Interviewer: The target is a Tol-pal system-associated acyl-CoA thioesterase from Halomonadaceae: MTFEIPLTVYIEDTDAGGIVYHARYLHYMERARTEWLRKHGFTQQALMERNIQLVVSGLSCRYRQPARLDEQLSVTAAVTAVSHCSATFEQQVMRSDVLLLSARVDIACIEATRSRPVRWPMPLRLALDQTVANQ

The starting minibinder has 66 residues: MKPAATEAEIELMRGKTVDEVRELARSGALPSDRIVDVFEFRGLTVTVFRVPDAPLAYDVVAFAPR

Predicted starting complex, target first:
């Protein structure tokens, strides 16, 4: 089943008209990926202590309609491809059963101090591979 | 889905900051009528383009500044 997190649109996420800023959706999707990592036993702090940083290397998205102040959203995260140093997430932002935004997010695994590609730690690689297989 | 930005536009944006992309749009080097947002995310410059033939779709180009 697809991993997802719930969230509420707060006032700081919105413009004067109560519409969520484009940038906030990227933060929402990052939260979902962060919670996906946590579910599989990895925190961002633990990765940084190992000199590993996960960065967005590419994005594409389809924006269908805005989210508004006080709405309850669901943000999904599904791994659809994995390589030695990268992975692709497909993510959606939903309000109930209404699709607000869909995205493909390419993630690179890098050495934090030199900003160069490194291979996934093996336990994380196995989690990514297993998630792709269970789809 | 094809990117909304041309290869020439992508090359112009590569390595640019938010301010630099906004200036390229102001100067006419990038098409300001197709750029709907420019912002920073985790050290990347993110540009959101309207897709001309798909009015509900946006394409995102994200690069680290040089």
């Amino acid at each position: 089943m697809t991993f997802e997190i719930p969230l509420t649109v707060y006032i700081e996420d919105t413009d004067a008209g109560g519409i969520v800023y484009h940038a906030r959706y990227l933060h929402y999707m990052e939260r979902a990926r962060t919670e996906w990592l946590r579910k599989h036993g990895f925190t961002q702090q633990a990765l940084m202590e190992r000199n590993i940083q996960l960065v967005v290397s590419g994005l594409s998205c389809r924006y269908r309609q805005p989210a508004r102040l006080d709405e309850q959203l669901s943000v999904t995260a599904a791994v659809t491809a994995v390589s030695h140093c990268s992975a692709t997430f497909e993510q959606q932002v939903m309000r109930s059963d209404v699709l607000l935004l869909s995205a493909r997010v390419d993630i690179a695994c890098i050495e934090a101090t030199r900003s160069r590609p490194v291979r996934w730690p093996m336990p994380l690689r196995l989690a990514l591979d297993q998630t792709v297989a269970n789809q | 889905m094809k990117p909304a930005a041309t290869e020439a536009e992508i090359e112009l944006m590569r390595g640019k900051t938010v301010d630099e992309v906004r200036e390229l749009a102001r100067s006419g080097a990038l098409p300001s009528d197709r750029i709907v947002d420019v912002f920073e995310f985790r050290g990347l410059t993110v540009t959101v383009f309207r897709v001309p033939d798909a009015p509900l779709a946006y394409d995102v180009v994200a690069f680290a500044p040089r």

Where do they meet?

Designer: Along a target strand, V56 to Y63, and a helix carrying H22, A23, L26, H27 and E30. The binder covers these mainly with three strands. Nothing here has been made or tested; structures and outcomes alike are predictions.

Interviewer: Do the binder mutations F39→H and R42→Y reduce affinity?

Designer: No, predicted affinity is about level. Position 39 leaves target H22, A23 and L26, and position 42 loses its salt bridge to target E30. The binder shifts and its R14 pairs with target D106, perhaps compensating. The parent sequence, our best so far, changes only when a variant improves on it.

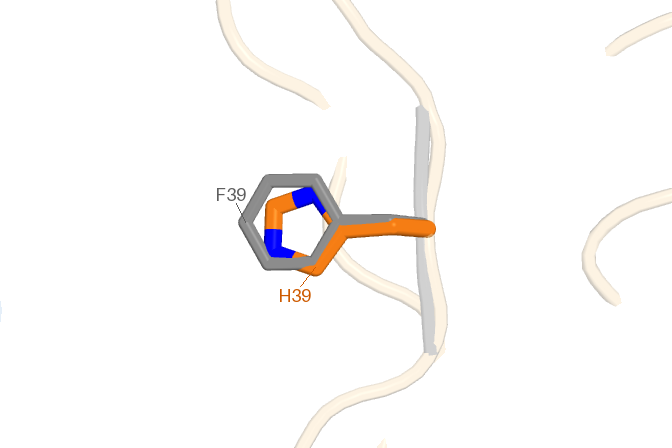
F39→H, with the old binder overlaid on the new pose, the old side chain gray and the new orange; target residues, blue in other close-ups, are out of range. Dashes in these pictures mark polar contacts in a single prediction; a bond that most other predictions lack is treated as absent in the text.

Interviewer: Does F39→V retain, exceed or fall short of the parent sequence's binding?

Designer: It retains it, as modelled. The smaller valine no longer reaches the target helix, suggesting that the ring is dispensable here.

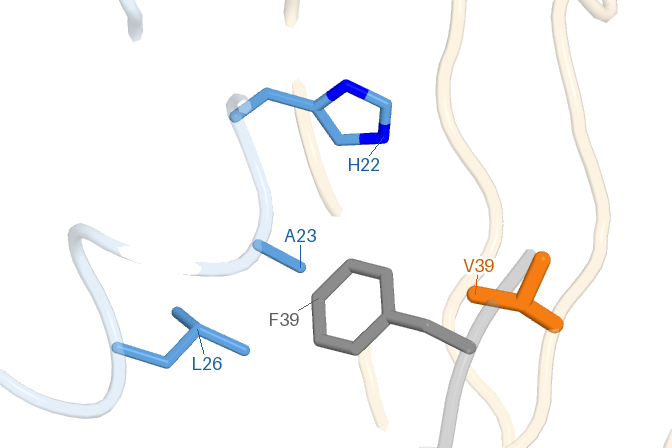
F39→V beside target H22, A23 and L26.

Interviewer: True or false: D37→L with A57→I costs some binding.

Designer: False; predicted binding holds. Leucine, like aspartate, only grazes target H22. Isoleucine settles against target R62, while binder F39 leaves target H22.

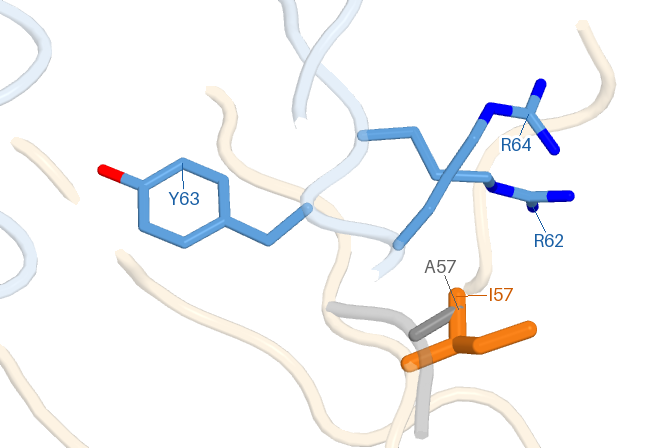
A57→I with target R62, Y63 and R64.

Interviewer: Would a variant with D37→E and L56→D bind less well?

Designer: No, it is predicted to bind better, and becomes the parent sequence. The longer glutamate hydrogen-bonds to target H22, and binder Y58 replaces F39 against that histidine. Binder D56 lies loosely near target Y63, R64 and Q65. Either mutation could contribute.

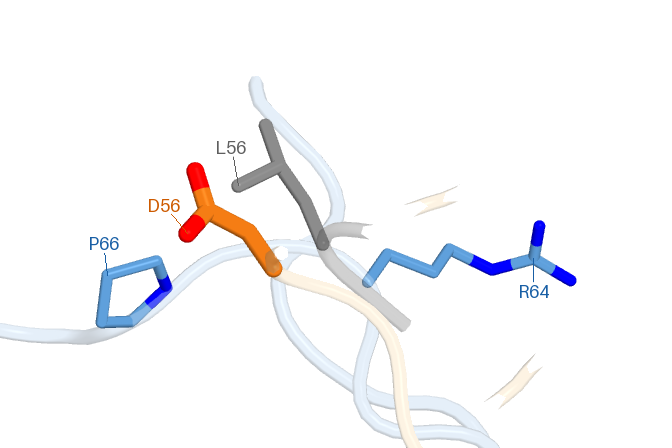
L56→D with target R64 and P66.

Interviewer: Do A4→G and I10→R reduce affinity?

Designer: No, computed affinity hardly moves. Loop position 4 has no lasting contact either way, and the new arginine in the first helix merely brushes target S60.

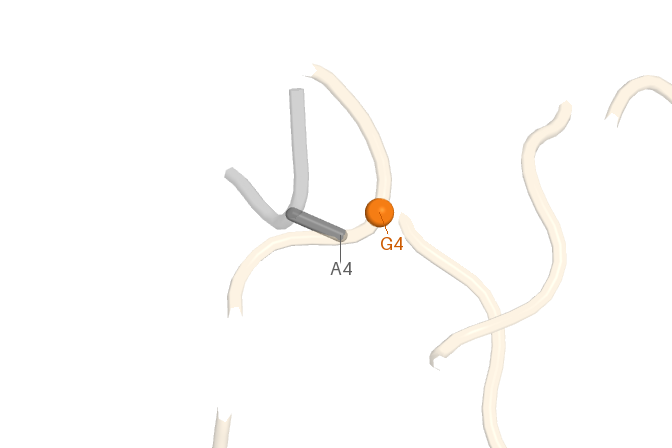
A4→G, with no target residue in range.

Interviewer: Combine K2→S, A4→G, I10→R and L44→V. Does that match, exceed or trail the parent sequence?

Designer: It exceeds it in predicted binding, and all four carry forward. Serine hydrogen-bonds to target R62, which lysine may have repelled. Valine eases off target V56, while binder A64 gains a backbone hydrogen bond with target S57. Since A4→G and I10→R did little by themselves, one or both of the other mutations probably matter.

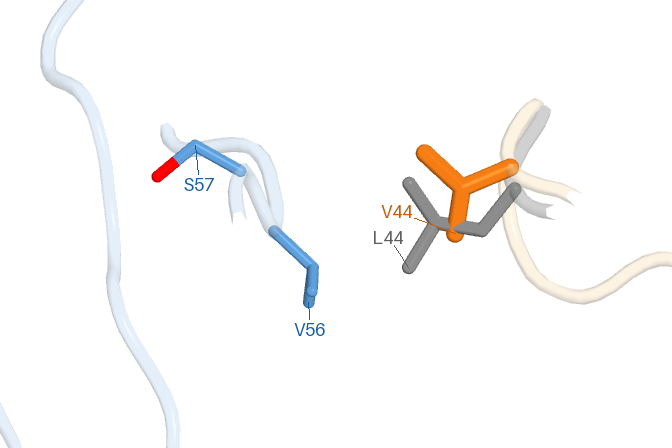
L44→V beside target V56 and S57.

Interviewer: True or false: S27→T costs binding.

Designer: False; expected binding is retained. Neither side chain engages the target from this spot in the second helix.

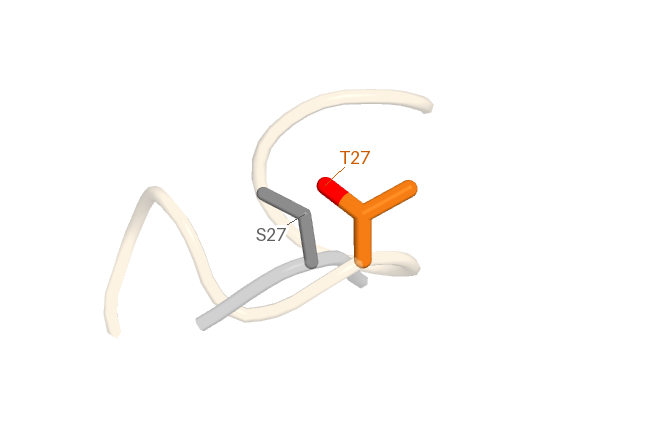
S27→T, with no target residue nearby.

Interviewer: Would R42→N with A64→Q bind less well?

Designer: Yes, by prediction. Asparagine replaces the salt bridge and packing at target E30 with a hydrogen bond, while glutamine keeps alanine's contacts with target S57. The missing charge pair is a plausible cause, though not isolated.

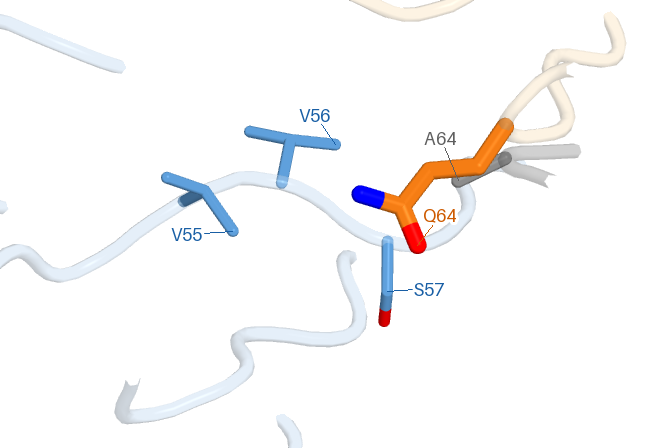
A64→Q with target V55, V56 and S57.

Interviewer: Does the reversal D56→L reduce affinity?

Designer: Yes, predicted affinity falls. Both residues only skim target Y63 and R64, so direct contacts don't explain it. Aspartate may better suit a loop near that positive arginine.

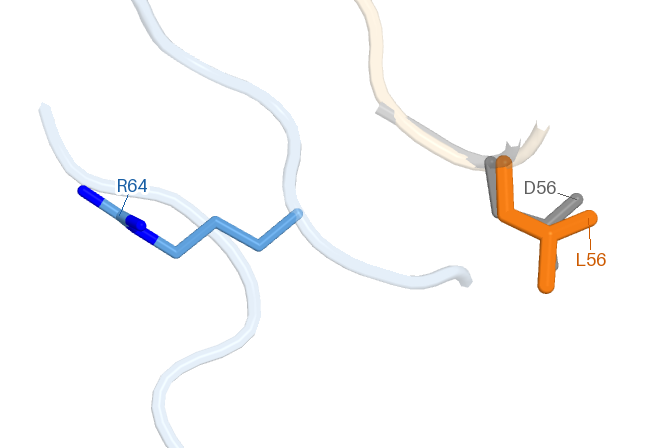
D56→L near target R64.

Interviewer: Does A62→Q retain, exceed or fall short of the parent sequence's binding?

Designer: It falls far short in the prediction. Alanine nestles against target L59 and shares a backbone hydrogen bond with it. Glutamine loses both, and binder A64 detaches from target S57. The larger side chain seems to pry the paired strands apart.

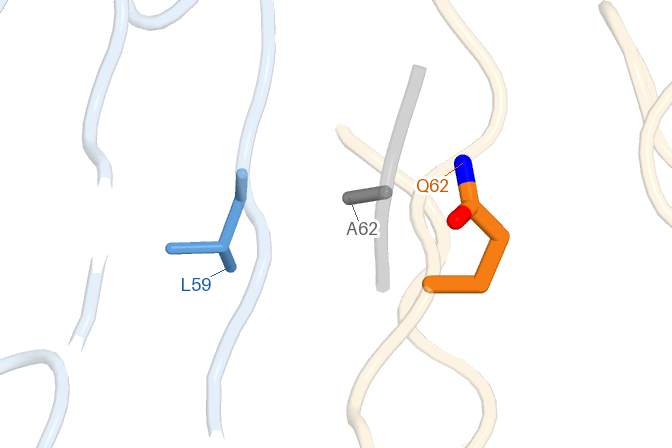
A62→Q beside target L59.

Interviewer: True or false: E37→D, F41→E, V60→F and A62→S together cost binding.

Designer: True, and the predicted loss is large. Position 41 gives up target L26 and E30, though it hydrogen-bonds to target H27. Serine keeps the backbone bond to target L59 but not the packing. Binder F60 reaches target H22 and L26, and binder D37 still bonds to that histidine. Lost nonpolar packing may matter, but no single mutation can be blamed.

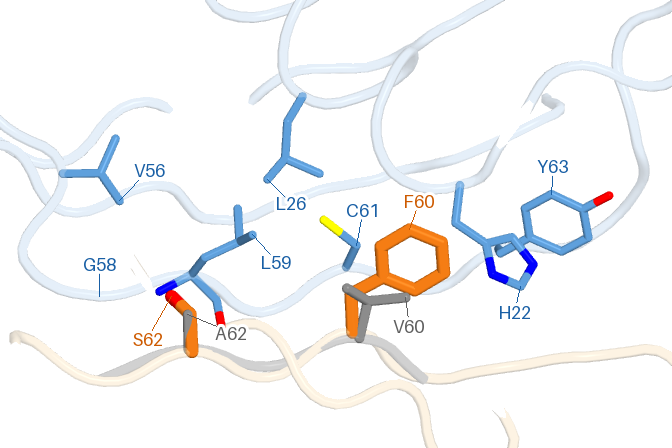
V60→F and A62→S with target residues including H22, L26, L59, C61 and Y63.

Interviewer: Would E37→D alone bind less well?

Designer: Yes, far less well, as computed. The hydrogen bond to target H22 disappears. Aspartate has the same charge but is one carbon shorter, so it may reach only when its surroundings change, as in the previous variant.

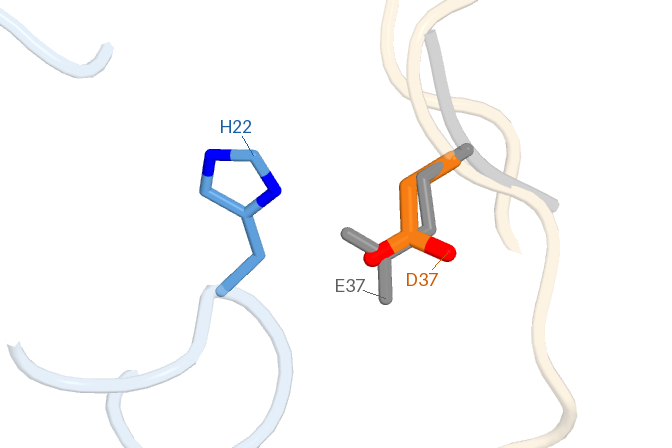
E37→D beside target H22.

Interviewer: Do D59→Y and A62→V reduce affinity?

Designer: Yes, predicted affinity drops sharply. Tyrosine contacts target C61 and Y63 but forfeits the salt bridge to target R62, and valine loses target L59 altogether. The pairing of the strands appears disturbed.

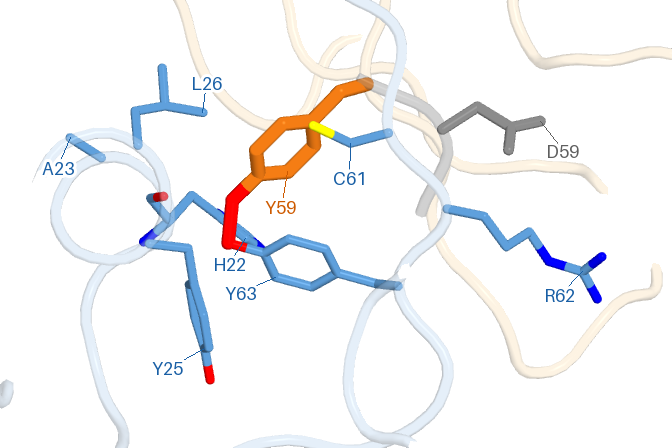
D59→Y with target residues including C61, R62 and Y63.

Interviewer: Take D33→R, E37→L, F41→Y and P65→R. Does that match, exceed or trail the parent sequence?

Designer: It trails far behind in modelled binding. Leucine cannot hydrogen-bond to target H22. Tyrosine stays against target L26 and H27 and bonds to target E30, while neither arginine finds a steady partner. Given E37→D, losing glutamate is my main suspect.

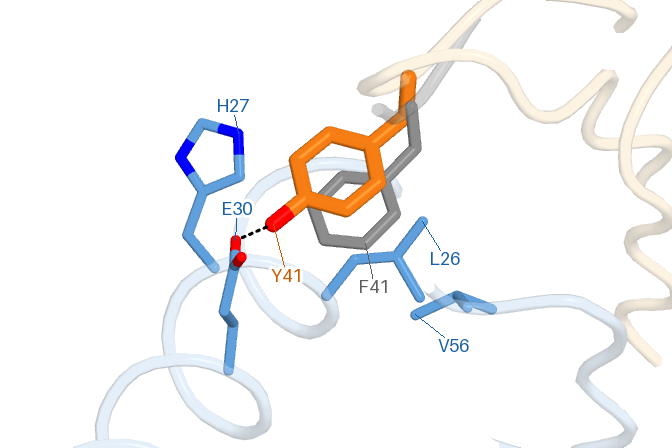
F41→Y with target L26, H27, E30 and V56.

Interviewer: True or false: A62→F costs binding.

Designer: True; much predicted binding is lost. Position 62 separates from target L59, and binder F41, R42 and V46 lose some packing against the target helix. With polar glutamine and nonpolar phenylalanine faring alike, size is the likely problem.

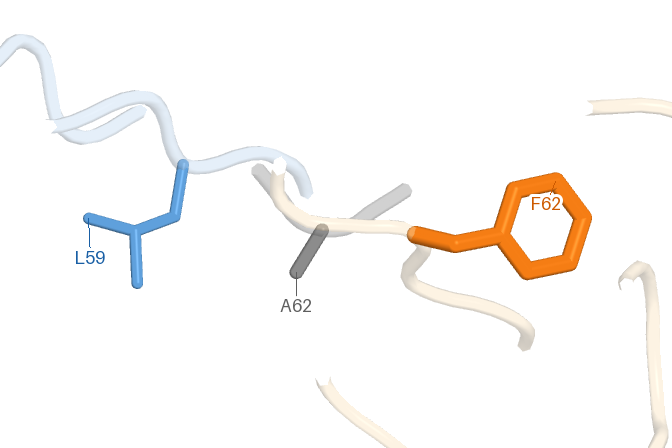
A62→F beside target L59.

Interviewer: Would M1→E with D59→Y bind less well?

Designer: Yes, it is expected to bind far less well. The salt bridge to target R62 moves from position 59 to position 1, tyrosine rests on target S60, and binder A64 loses target S57. A charge on a flexible terminus may be a poor substitute for one on the strand.

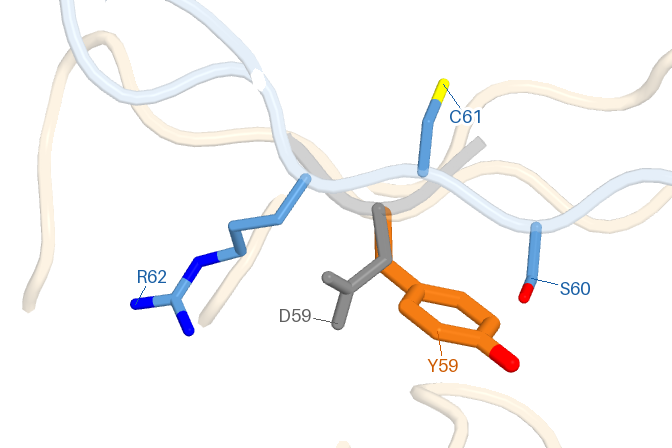
D59→Y with target S60, C61 and R62.

Interviewer: Does M13→L reduce affinity?

Designer: No, it raises predicted affinity and joins the parent sequence. Neither residue holds a target contact, so the effect is presumably indirect, perhaps through how the first helix sits. Binder R10 now hydrogen-bonds to target S60, and binder E37 and V44 close onto target H22 and V56 respectively, although binder F39 and A64 lose some packing.

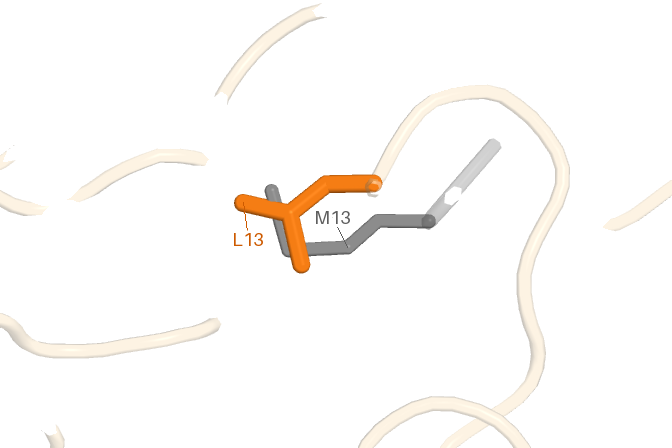
M13→L, with no target residue in range.

Interviewer: Does D56→N with Y58→G retain, exceed or fall short of that binding?

Designer: It falls far short, by prediction. Glycine keeps the backbone bond to target Y63 but has no ring to lay against target H22 and Y63, and may loosen the strand. Asparagine removes a charge and the contact with target P66. Both could contribute.

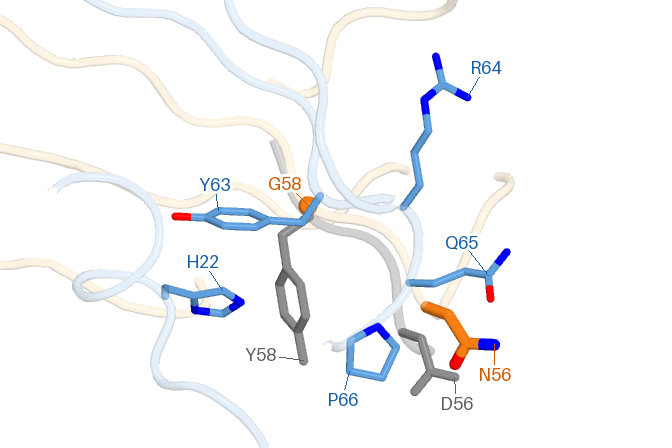
Y58→G and D56→N with target H22 and Y63 through P66.

Interviewer: True or false: S2→Q with D59→L costs binding.

Designer: True, with a large computed loss. Target R62 loses both its hydrogen bond from position 2 and its salt bridge from position 59, where leucine offers only packing. Binder R10 and D56 also release target S60 and P66.

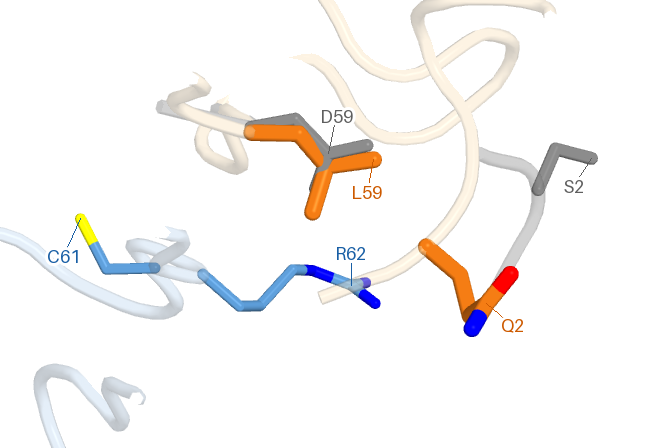
D59→L and S2→Q with target C61 and R62.

Interviewer: Which design is best overall?

Designer: The one carrying K2→S, A4→G, I10→R, M13→L, D37→E, L44→V and L56→D. It is predicted to bind far better than the start, with a confidently modelled interface: MSPGATEAERELLRGKTVDEVRELARSGALPSDRIVEVFEFRGVTVTVFRVPDAPDAYDVVAFAPR

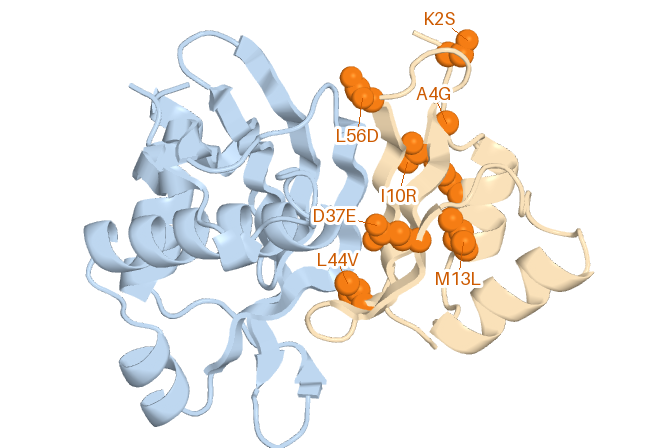
The final complex, target pale blue and binder pale orange, with side chains changed from the start as orange spheres.

Interviewer: So what does this target want from a binder?

Designer: The predictions favor a strand that pairs with the target's own, with binder Y58, V60 and A62 making backbone bonds to target Y63, C61 and L59. They favor a small alanine at 62 and probably an aromatic ring at 58 and aspartate at 59, though those two changed only alongside other mutations.

Facing the target helix, they favor glutamate at 37, long enough to reach target H22. Binder F41 covers target L26 and H27, and binder R42 pairs with target E30, though the evidence for needing either is weaker. Aspartate at 56 and leucine at 13 help in less obvious ways.

They argue against bulk at 62, a shorter or nonpolar residue at 37, leucine at 56, and trading the salt bridge at 59 for packing.